The binder covers a patch of helices and neighboring loops on the cellobiose-specific IIB component of a Bacillaceae phosphotransferase system (PTS). One helix presents several glutamates, another carries a lysine and an arginine, and a loop exposes a phenylalanine.

The target sequence is: MKRILLACSAGMSTSMVVSKMKKAAETLGEEYYIYAIPEGAIEEELQAHHDEVVVIMLGPQVRFARRATEKRAAPYGIPVDVMDVRLYGTADGEKLLQKALQLAKQRQ

The starting binder, a nanobody, is: EVQLQESGGGLVQAGGSLRLSCAASGSISSALSMGWYRQAPGKQREVVAVIYRDGSTAYVDSVKGRFTISRDNAKNTVYLQMNSLKPEDTAVYYCNVLSAGRGAKFEWGKGTLVTVSS

A model of the two together, with the target as the first chain:
């Protein structure tokens, strides 16, 4: 199953964004595992699941980690982007999913 | 399980320097990350700097080139060297550890106050 990996800051929850993105994916009829982890856990997650992860979406509060995340994802060809602060703040799962899938498609 | 205690805060003039220390009660060598965060009055806690298990670092843009995070695993201590301080850096500074294992969990220190006067 393809994985859409979201990363969040310490003490922040992205559960509403995950829920809305899951609902948008159901409408498309495609199966994705959409989930969030703390940003500091990304390297361990990639060691375990890099062959399934198709895109990494950083929350706006963890924008500082973009370059480090890109370096960790580069050996696997996994694209990285920062979620738009307005889409994140309104939990616009449909547009966030569209951006995630657009990036995942570009690696092909 | 790991307890964290920050030290090194205080009052400093703009342009000055401080070095913060964060002592851990146990080993930090296996931590996924250690970091410094800060909270100004009336604001949310925000990231300042993170050091990862592999030794790489990341900084918020407002502190790049002025602040340096480092750690000494033998002393179970993480540091924040703060140079060219600005009044906007005034906050309570907290360190944290992201532990590996079930559910990847943050442990937080109690904080140390940094006041930068203009």
């Amino acid at each position: 199953m393809k994985r859409i990996l979201l990363a969040c800051s310490a003490g922040m929850s992205t559960s509403m964004v995950v829920s809305k993105m899951k609902k948008a994916a159901e409408t498309l009829g495609e199966e994705y595992y959409i989930y969030a982890i703390p940003e500091g856990a990304i390297e361990e997650e990639l060691q375990a699941h890099h062959d399934e992860v198709v895109v990494i979406m950083l929350g706006p509060q963890v924008r500082f980690a973009r370059r480090a995340t890109e370096k960790r994802a580069a050996p696997y060809g996994i694209p990285v982007d920062v979620m738009d602060v307005r889409l994140y703040g309104t939990a616009d799962g449909e547009k966030l999913l569209q951006k995630a899938l657009q990036l995942a498609k570009q690696r092909q | 399980e790991v307890q964290l205690q920050e030290s090194g805060g205080g009052l400093v003039q703009a342009g000055g320097s401080l070095r913060l220390s964060c002592a851990a009660s146990g080993s930090i060598s296996s931590a996924l990350s250690m970091g410094w965060y800060r909270q100004a009055p009336g604001k949310q806690r925000e990231v300042v700097a993170v050091i990862y298990r592999d030794g790489s670092t990341a900084y918020v843009d407002s502190v790049k080139g002025r602040f340096t995070i480092s750690r000494d695993n033998a002393k179970n201590t993480v540091y924040l060297q703060m140079n060219s301080l600005k009044p906007e850096d005034t906050a309570v500074y907290y360190c944290n550890v992201l532990s590996a294992g079930r559910g990847a969990k943050f442990e937080w220190g109690k904080g140390t106050l940094v006041t930068v006067s203009s």

Residues are numbered sequentially along each chain, without an antibody numbering scheme. All structures here are models, and the binding effects estimated from them have not been tested experimentally.

Initially, the binder's CDR2 loop meets target Glu39, Phe64 and Arg72, while CDR1 and CDR3 lie against target Ala10, Pro38, Gly40 and Ala41, with some framework residues contributing. Each candidate mutates the baseline, the best design so far, and is compared with it.

The first candidate, p.Val50Phe, is predicted to weaken binding. Val50 in CDR2 rests against target Phe64. Two aromatic rings can pack well together, but the variant has no reliable modeled pose, so any poor fit of the bulky, nonpolar ring is an inference. Valine stays.

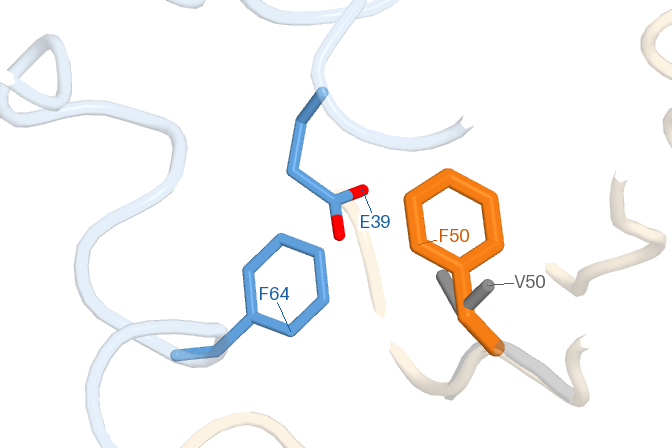
The p.Val50Phe variant is overlaid on the earlier pose near target Glu39 and Phe64, with the old side chain gray, the new one orange and target residues blue. Here and below, any dashes link polar atoms that lie close in one sampled model; the text counts only contacts that most of the models share.

With p.Tyr52Lys, predicted binding weakens. Tyr52 in CDR2 hydrogen-bonds to target Glu39 and packs against both Glu39 and Arg72. Lysine could complement the glutamate's charge but lacks the flat ring, and the model cannot place this variant with confidence.

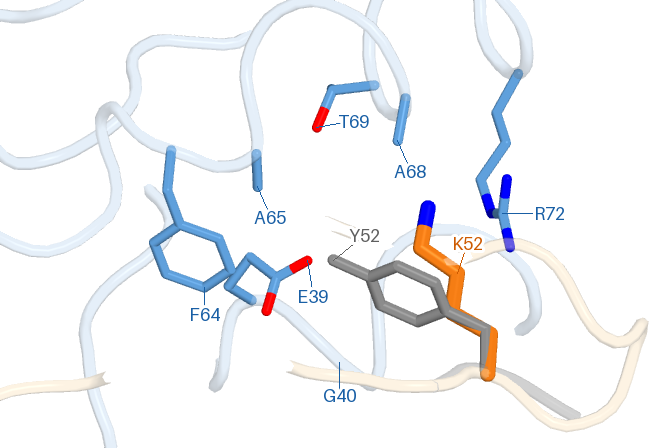
The p.Tyr52Lys variant is overlaid on the earlier pose among target Glu39, Phe64 and Arg72.

The mutation p.Tyr59Asp is predicted to strengthen binding greatly. This CDR2 position only grazes target Phe64, whether it holds tyrosine or aspartate, so the contacts do not explain the gain. Asp59 enters the baseline.

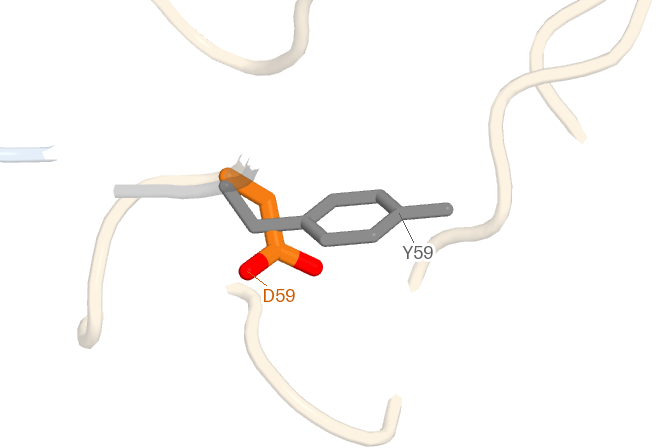
The p.Tyr59Asp site is shown, with no target residue near enough to draw.

Next, p.Val50Arg is predicted to weaken binding severely. A compact hydrophobic contact with target Phe64 is exchanged for a long, charged side chain, and no dependable pose emerges. Arginine may be hard to accommodate here, even with target Glu39 nearby.

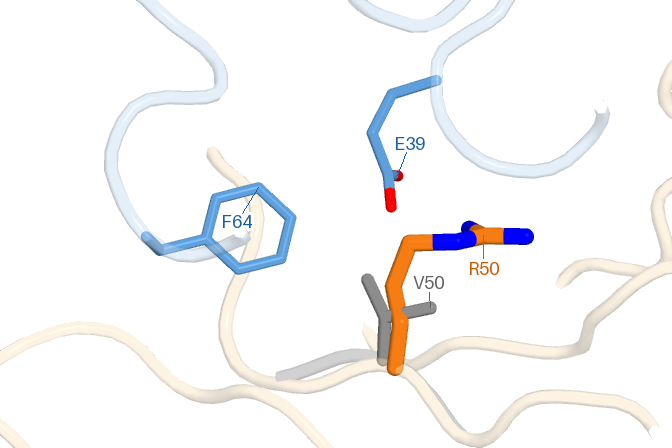
The p.Val50Arg mutation is shown beside target Glu39 and Phe64.

Combining p.Leu32Phe, p.Tyr52Ser and p.Gly101Leu is predicted to weaken binding sharply. In the baseline, Leu32 in CDR1 lies against target Ala41 and Glu44, Tyr52 bonds to target Glu39, and Gly101 in CDR3 skims target Glu44. The candidate adds bulk at two sites and removes a ring at the third. Its pose is uncertain, and no single mutation can be blamed.

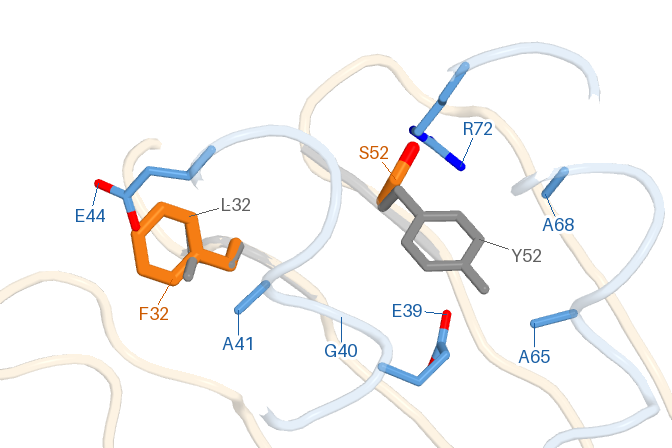
The p.Leu32Phe and p.Tyr52Ser mutations are overlaid on the earlier pose near target Glu39, Ala41, Glu44 and Arg72.

For p.Ser56Leu, the prediction is much stronger binding. Ser56 in CDR2 hydrogen-bonds to target Arg72, whereas leucine packs against target Ala68 and Lys71. An alanine and the hydrocarbon stem of a lysine offer a nonpolar surface, which plausibly repays the lost bond.

The surroundings adjust too. Binder Arg53 gains a salt bridge to target Glu43, and binder Asp54 packs against that glutamate without their former close approach of negative charges. Binder Tyr37 loses contact with target Ala10, and binder Phe106 with target Pro38. Leu56 is carried forward.

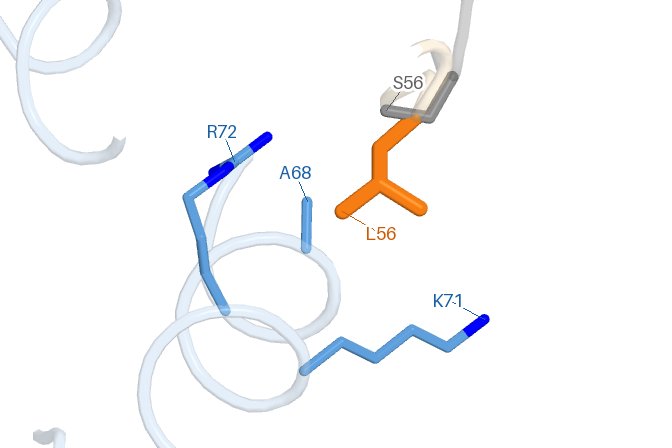
The p.Ser56Leu mutation is shown with target Ala68, Lys71 and Arg72.

Together, p.Leu56Ser, p.Asp59Tyr and p.Ala100Pro are predicted to weaken binding greatly. Ser56 recovers its bond to target Arg72 but gives up the packing on Ala68 and Lys71, and binder Asp54 again brings its charge close to target Glu43. Positions 59 and 100 remain at the margins of the interface. Reversing two favorable mutations probably accounts for much of the loss, although the effect of the CDR3 proline cannot be separated.

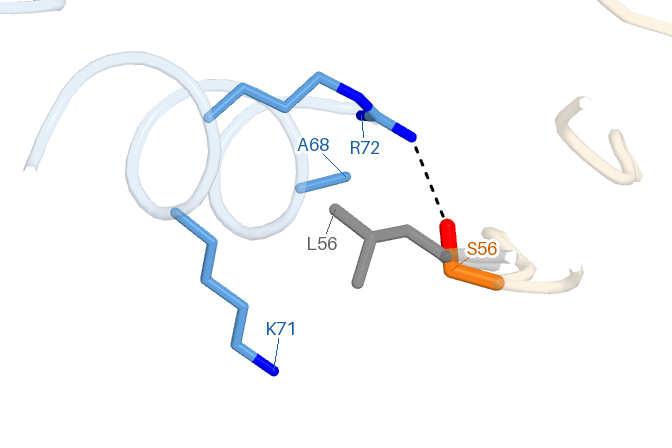
The p.Leu56Ser mutation is shown with target Ala68, Lys71 and Arg72.

The candidate p.Tyr52Arg is predicted to weaken binding substantially. In the current baseline, Tyr52 bonds to target Glu39 and lies against Glu39 and Gly40. Arginine yields no trustworthy pose, suggesting, as with lysine, that opposite charge cannot replace the fit of the tyrosine.

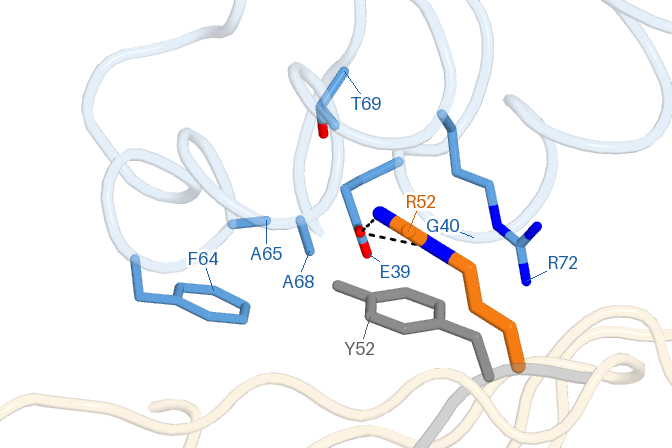
The p.Tyr52Arg variant is shown among target Glu39, Gly40, Phe64 and Arg72.

Predicted binding weakens markedly with p.Asp54Tyr. Asp54 in CDR2 packs against target Glu43 and forms a salt bridge with target Arg72. Tyrosine keeps the packing but has no charge for the bridge, and the neighboring bridge from binder Arg53 to target Glu43 also disappears. Losing both ion pairs is the likely cost.

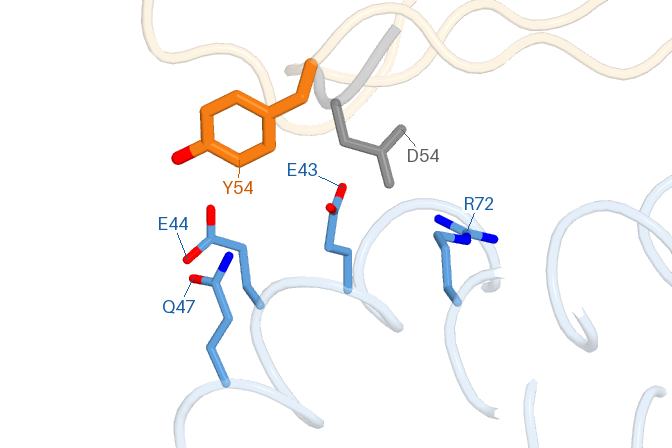
The p.Asp54Tyr mutation is shown near target Glu43 and Arg72.

In CDR1, p.Leu32Gln is predicted to weaken binding. Glutamine, like leucine, reaches target Ala41 and Glu44, though its polar amide may suit the alanine less well. Despite some new packing elsewhere, binder Tyr52 loses contact with target Gly40, binder Arg53 loses its bridge to target Glu43, and binder Asp54 comes unfavorably close to that glutamate's charge.

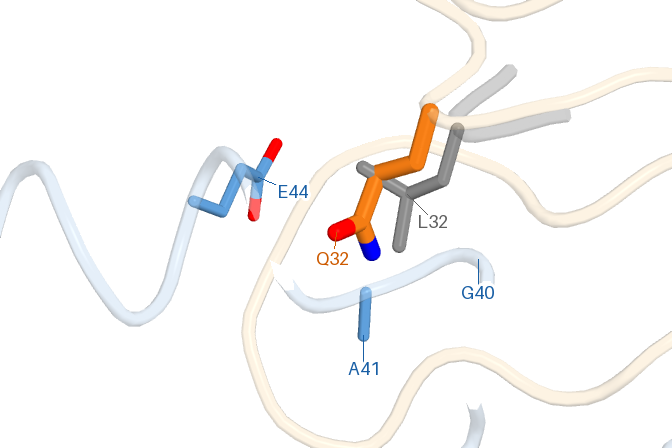
The p.Leu32Gln mutation is shown with target Gly40, Ala41 and Glu44.

Introducing p.Tyr52Asn is predicted to weaken binding strongly, and the model settles on no convincing pose. Asparagine can donate hydrogen bonds, but it is probably too short to reproduce both the tyrosine's bond to target Glu39 and its cover over Gly40.

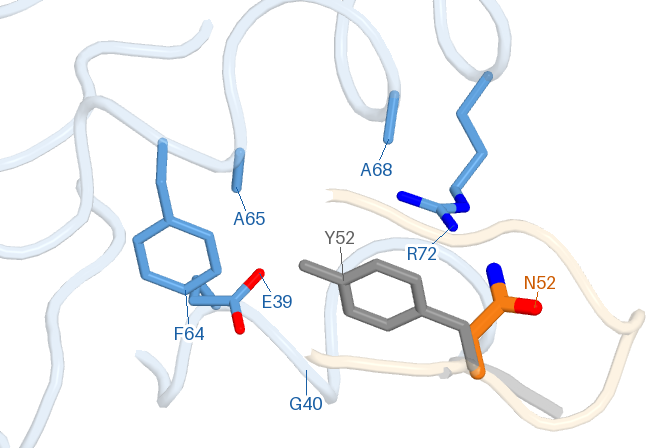
The p.Tyr52Asn variant is overlaid on the earlier pose near target Glu39, Gly40 and Arg72.

The mutation p.Arg53Gln is predicted to weaken binding considerably. Arg53 in CDR2 forms a salt bridge with target Glu43, whereas the shorter, neutral glutamine makes no persistent contact with the target. Polarity alone appears insufficient beside this acidic helix.

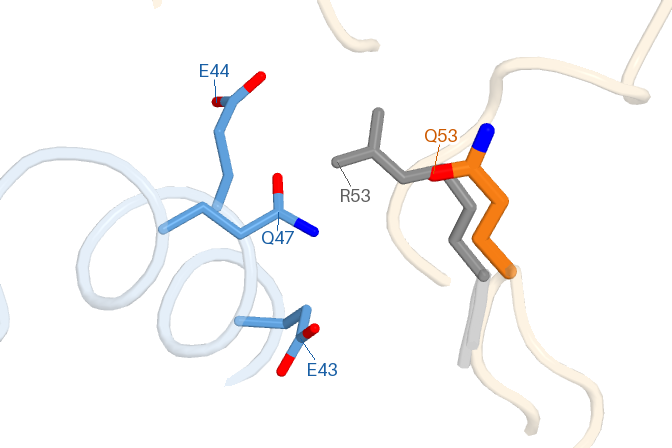
The p.Arg53Gln mutation is shown near target Glu43, Glu44 and Gln47.

A candidate carrying p.Val50His, p.Ser99Thr and p.Ala100Ser is predicted to strengthen binding. His50 preserves the packing on target Phe64 and adds a hydrogen bond to target Glu39, combining a compact ring with a polar group as neither phenylalanine nor arginine does. In CDR3, Ser100 hydrogen-bonds to target Glu44, which alanine only brushed, while position 99 has no lasting target contact before or after.

Binder Ala58 also gains packing on target Ala65, and binder Val60 on target Phe64. The new hydrogen bonds are a plausible explanation, but no mutation can be credited individually. All three join the baseline.

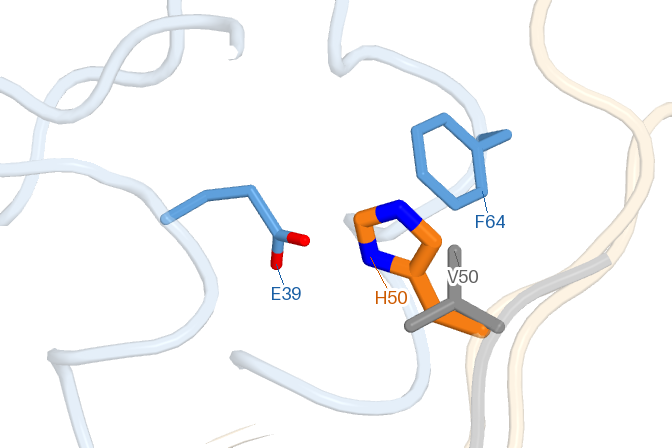
The p.Val50His mutation is shown with target Glu39 and Phe64.

With p.Leu32Met, predicted binding is essentially unchanged. Methionine, another flexible hydrophobic residue, keeps the contacts with target Ala41 and Glu44. Binder Arg53 gains a salt bridge to target Glu44 without an evident net benefit, and the baseline retains leucine.

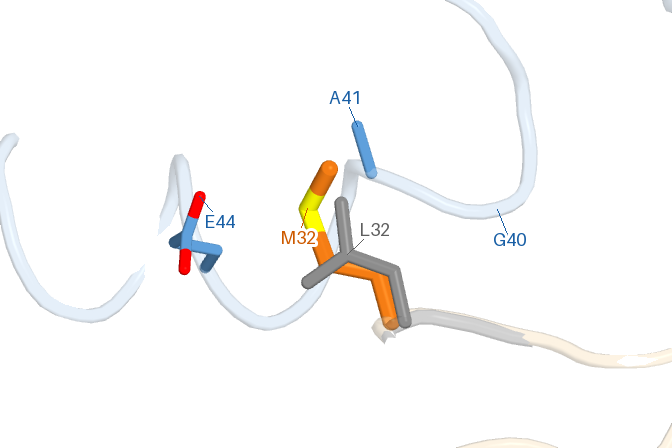
The p.Leu32Met mutation is shown with target Gly40, Ala41 and Glu44.

The substitution p.Tyr52Asp is predicted to weaken binding severely and leaves the pose unresolved. It removes the ring that covers target Glu39 and Gly40 and replaces a hydrogen-bond donor with a negative charge, which Glu39 would be expected to repel.

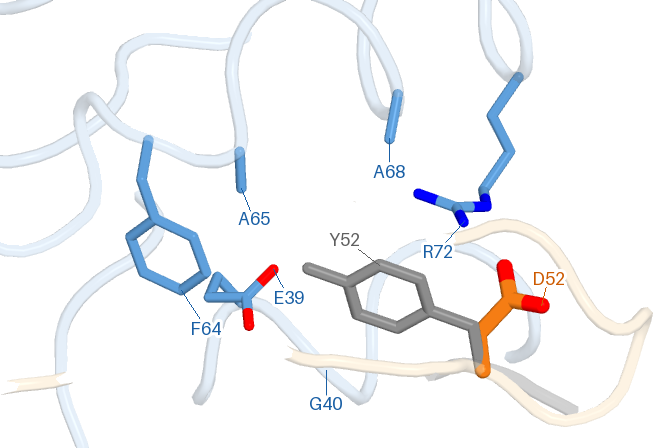
The p.Tyr52Asp variant is overlaid on the earlier pose near target Glu39, Gly40 and Arg72.

For p.Asp54Gln, the prediction is much weaker binding. Glutamine packs against target Glu43 and even hydrogen-bonds to it, but the salt bridge to target Arg72 is gone. So are the bridge from binder Arg53 to target Glu43 and the bond from binder Ser100 to target Glu44. As with tyrosine, a neutral residue here seems to unsettle the surrounding polar network.

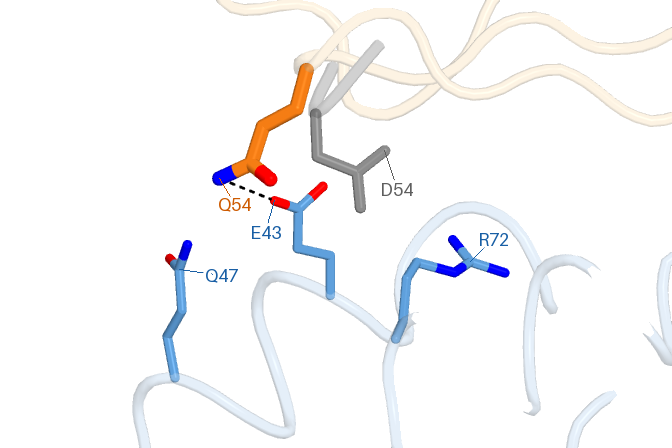
The p.Asp54Gln mutation is shown with target Glu43, Gln47 and Arg72.

The combination of p.Leu32Ser, p.Tyr52Ala and p.Ala104Val is predicted to weaken binding greatly. It shrinks two side chains that together cover target Glu39, Gly40, Ala41 and Glu44, and enlarges a CDR3 residue with no stable target contact. The pose is unreliable and the effects are inseparable, though the result agrees with the other replacements of Tyr52.

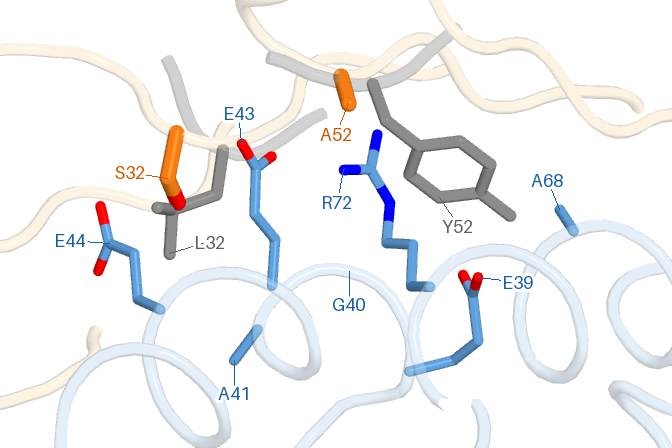
The p.Leu32Ser and p.Tyr52Ala mutations are shown near target Glu39, Gly40, Ala41 and Glu44.

At position 53, p.Arg53Ile is predicted to weaken binding. Isoleucine makes only glancing contact with target Glu43, where arginine forms a salt bridge. Binder Asp54 comes close to that glutamate's like charge, and binder Ser100 loses its bond to target Glu44. Arginine may therefore help both by pairing with Glu43 and by offsetting the adjacent aspartate. The baseline stands.

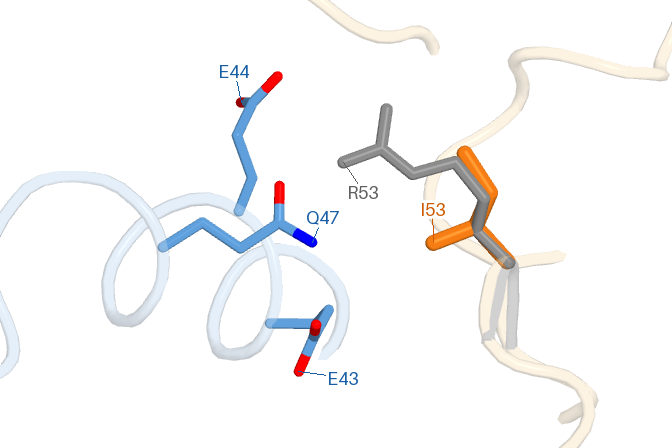
The p.Arg53Ile mutation is shown near target Glu43, Glu44 and Gln47.

The best design overall carries p.Val50His, p.Ser56Leu, p.Tyr59Asp, p.Ser99Thr and p.Ala100Ser. Its interface is modeled with confidence, and it is predicted to bind far more strongly than the starting nanobody.

Its sequence is: EVQLQESGGGLVQAGGSLRLSCAASGSISSALSMGWYRQAPGKQREVVAHIYRDGLTADVDSVKGRFTISRDNAKNTVYLQMNSLKPEDTAVYYCNVLTSGRGAKFEWGKGTLVTVSS

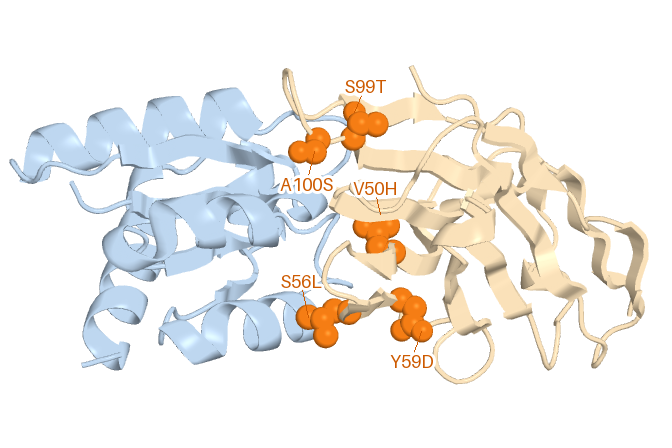
The final complex is shown with the target pale blue, the binder pale orange and side chains that differ from the start as orange spheres.

Against this target, the predictions favor an interface centered on CDR2. Binder position 52 calls for tyrosine, whose ring covers target Glu39 and Gly40 while it bonds to Glu39. Positive Arg53 and negative Asp54 on the binder pair with target Glu43 and Arg72, respectively. Leucine at binder position 56 suits target Ala68 and Lys71, and leucine or methionine at position 32 suits target Ala41 and Glu44. Around these, binder Val47, Ala58 and Val60 pack on target Phe64, while binder Leu98 and Phe106 cover target Gly40, Ala41, Ala10 and Pro38.

Binder His50 and Ser100, which bond to target Glu39 and Glu44, are favored as part of a group with Thr99, and Asp59 is favored for reasons the contacts do not reveal. The predictions argue against replacing Tyr52, neutralizing binder position 53 or 54, placing phenylalanine or arginine at position 50, and putting glutamine at position 32. A new hydrogen bond is unlikely to pay if it costs the salt bridges around it.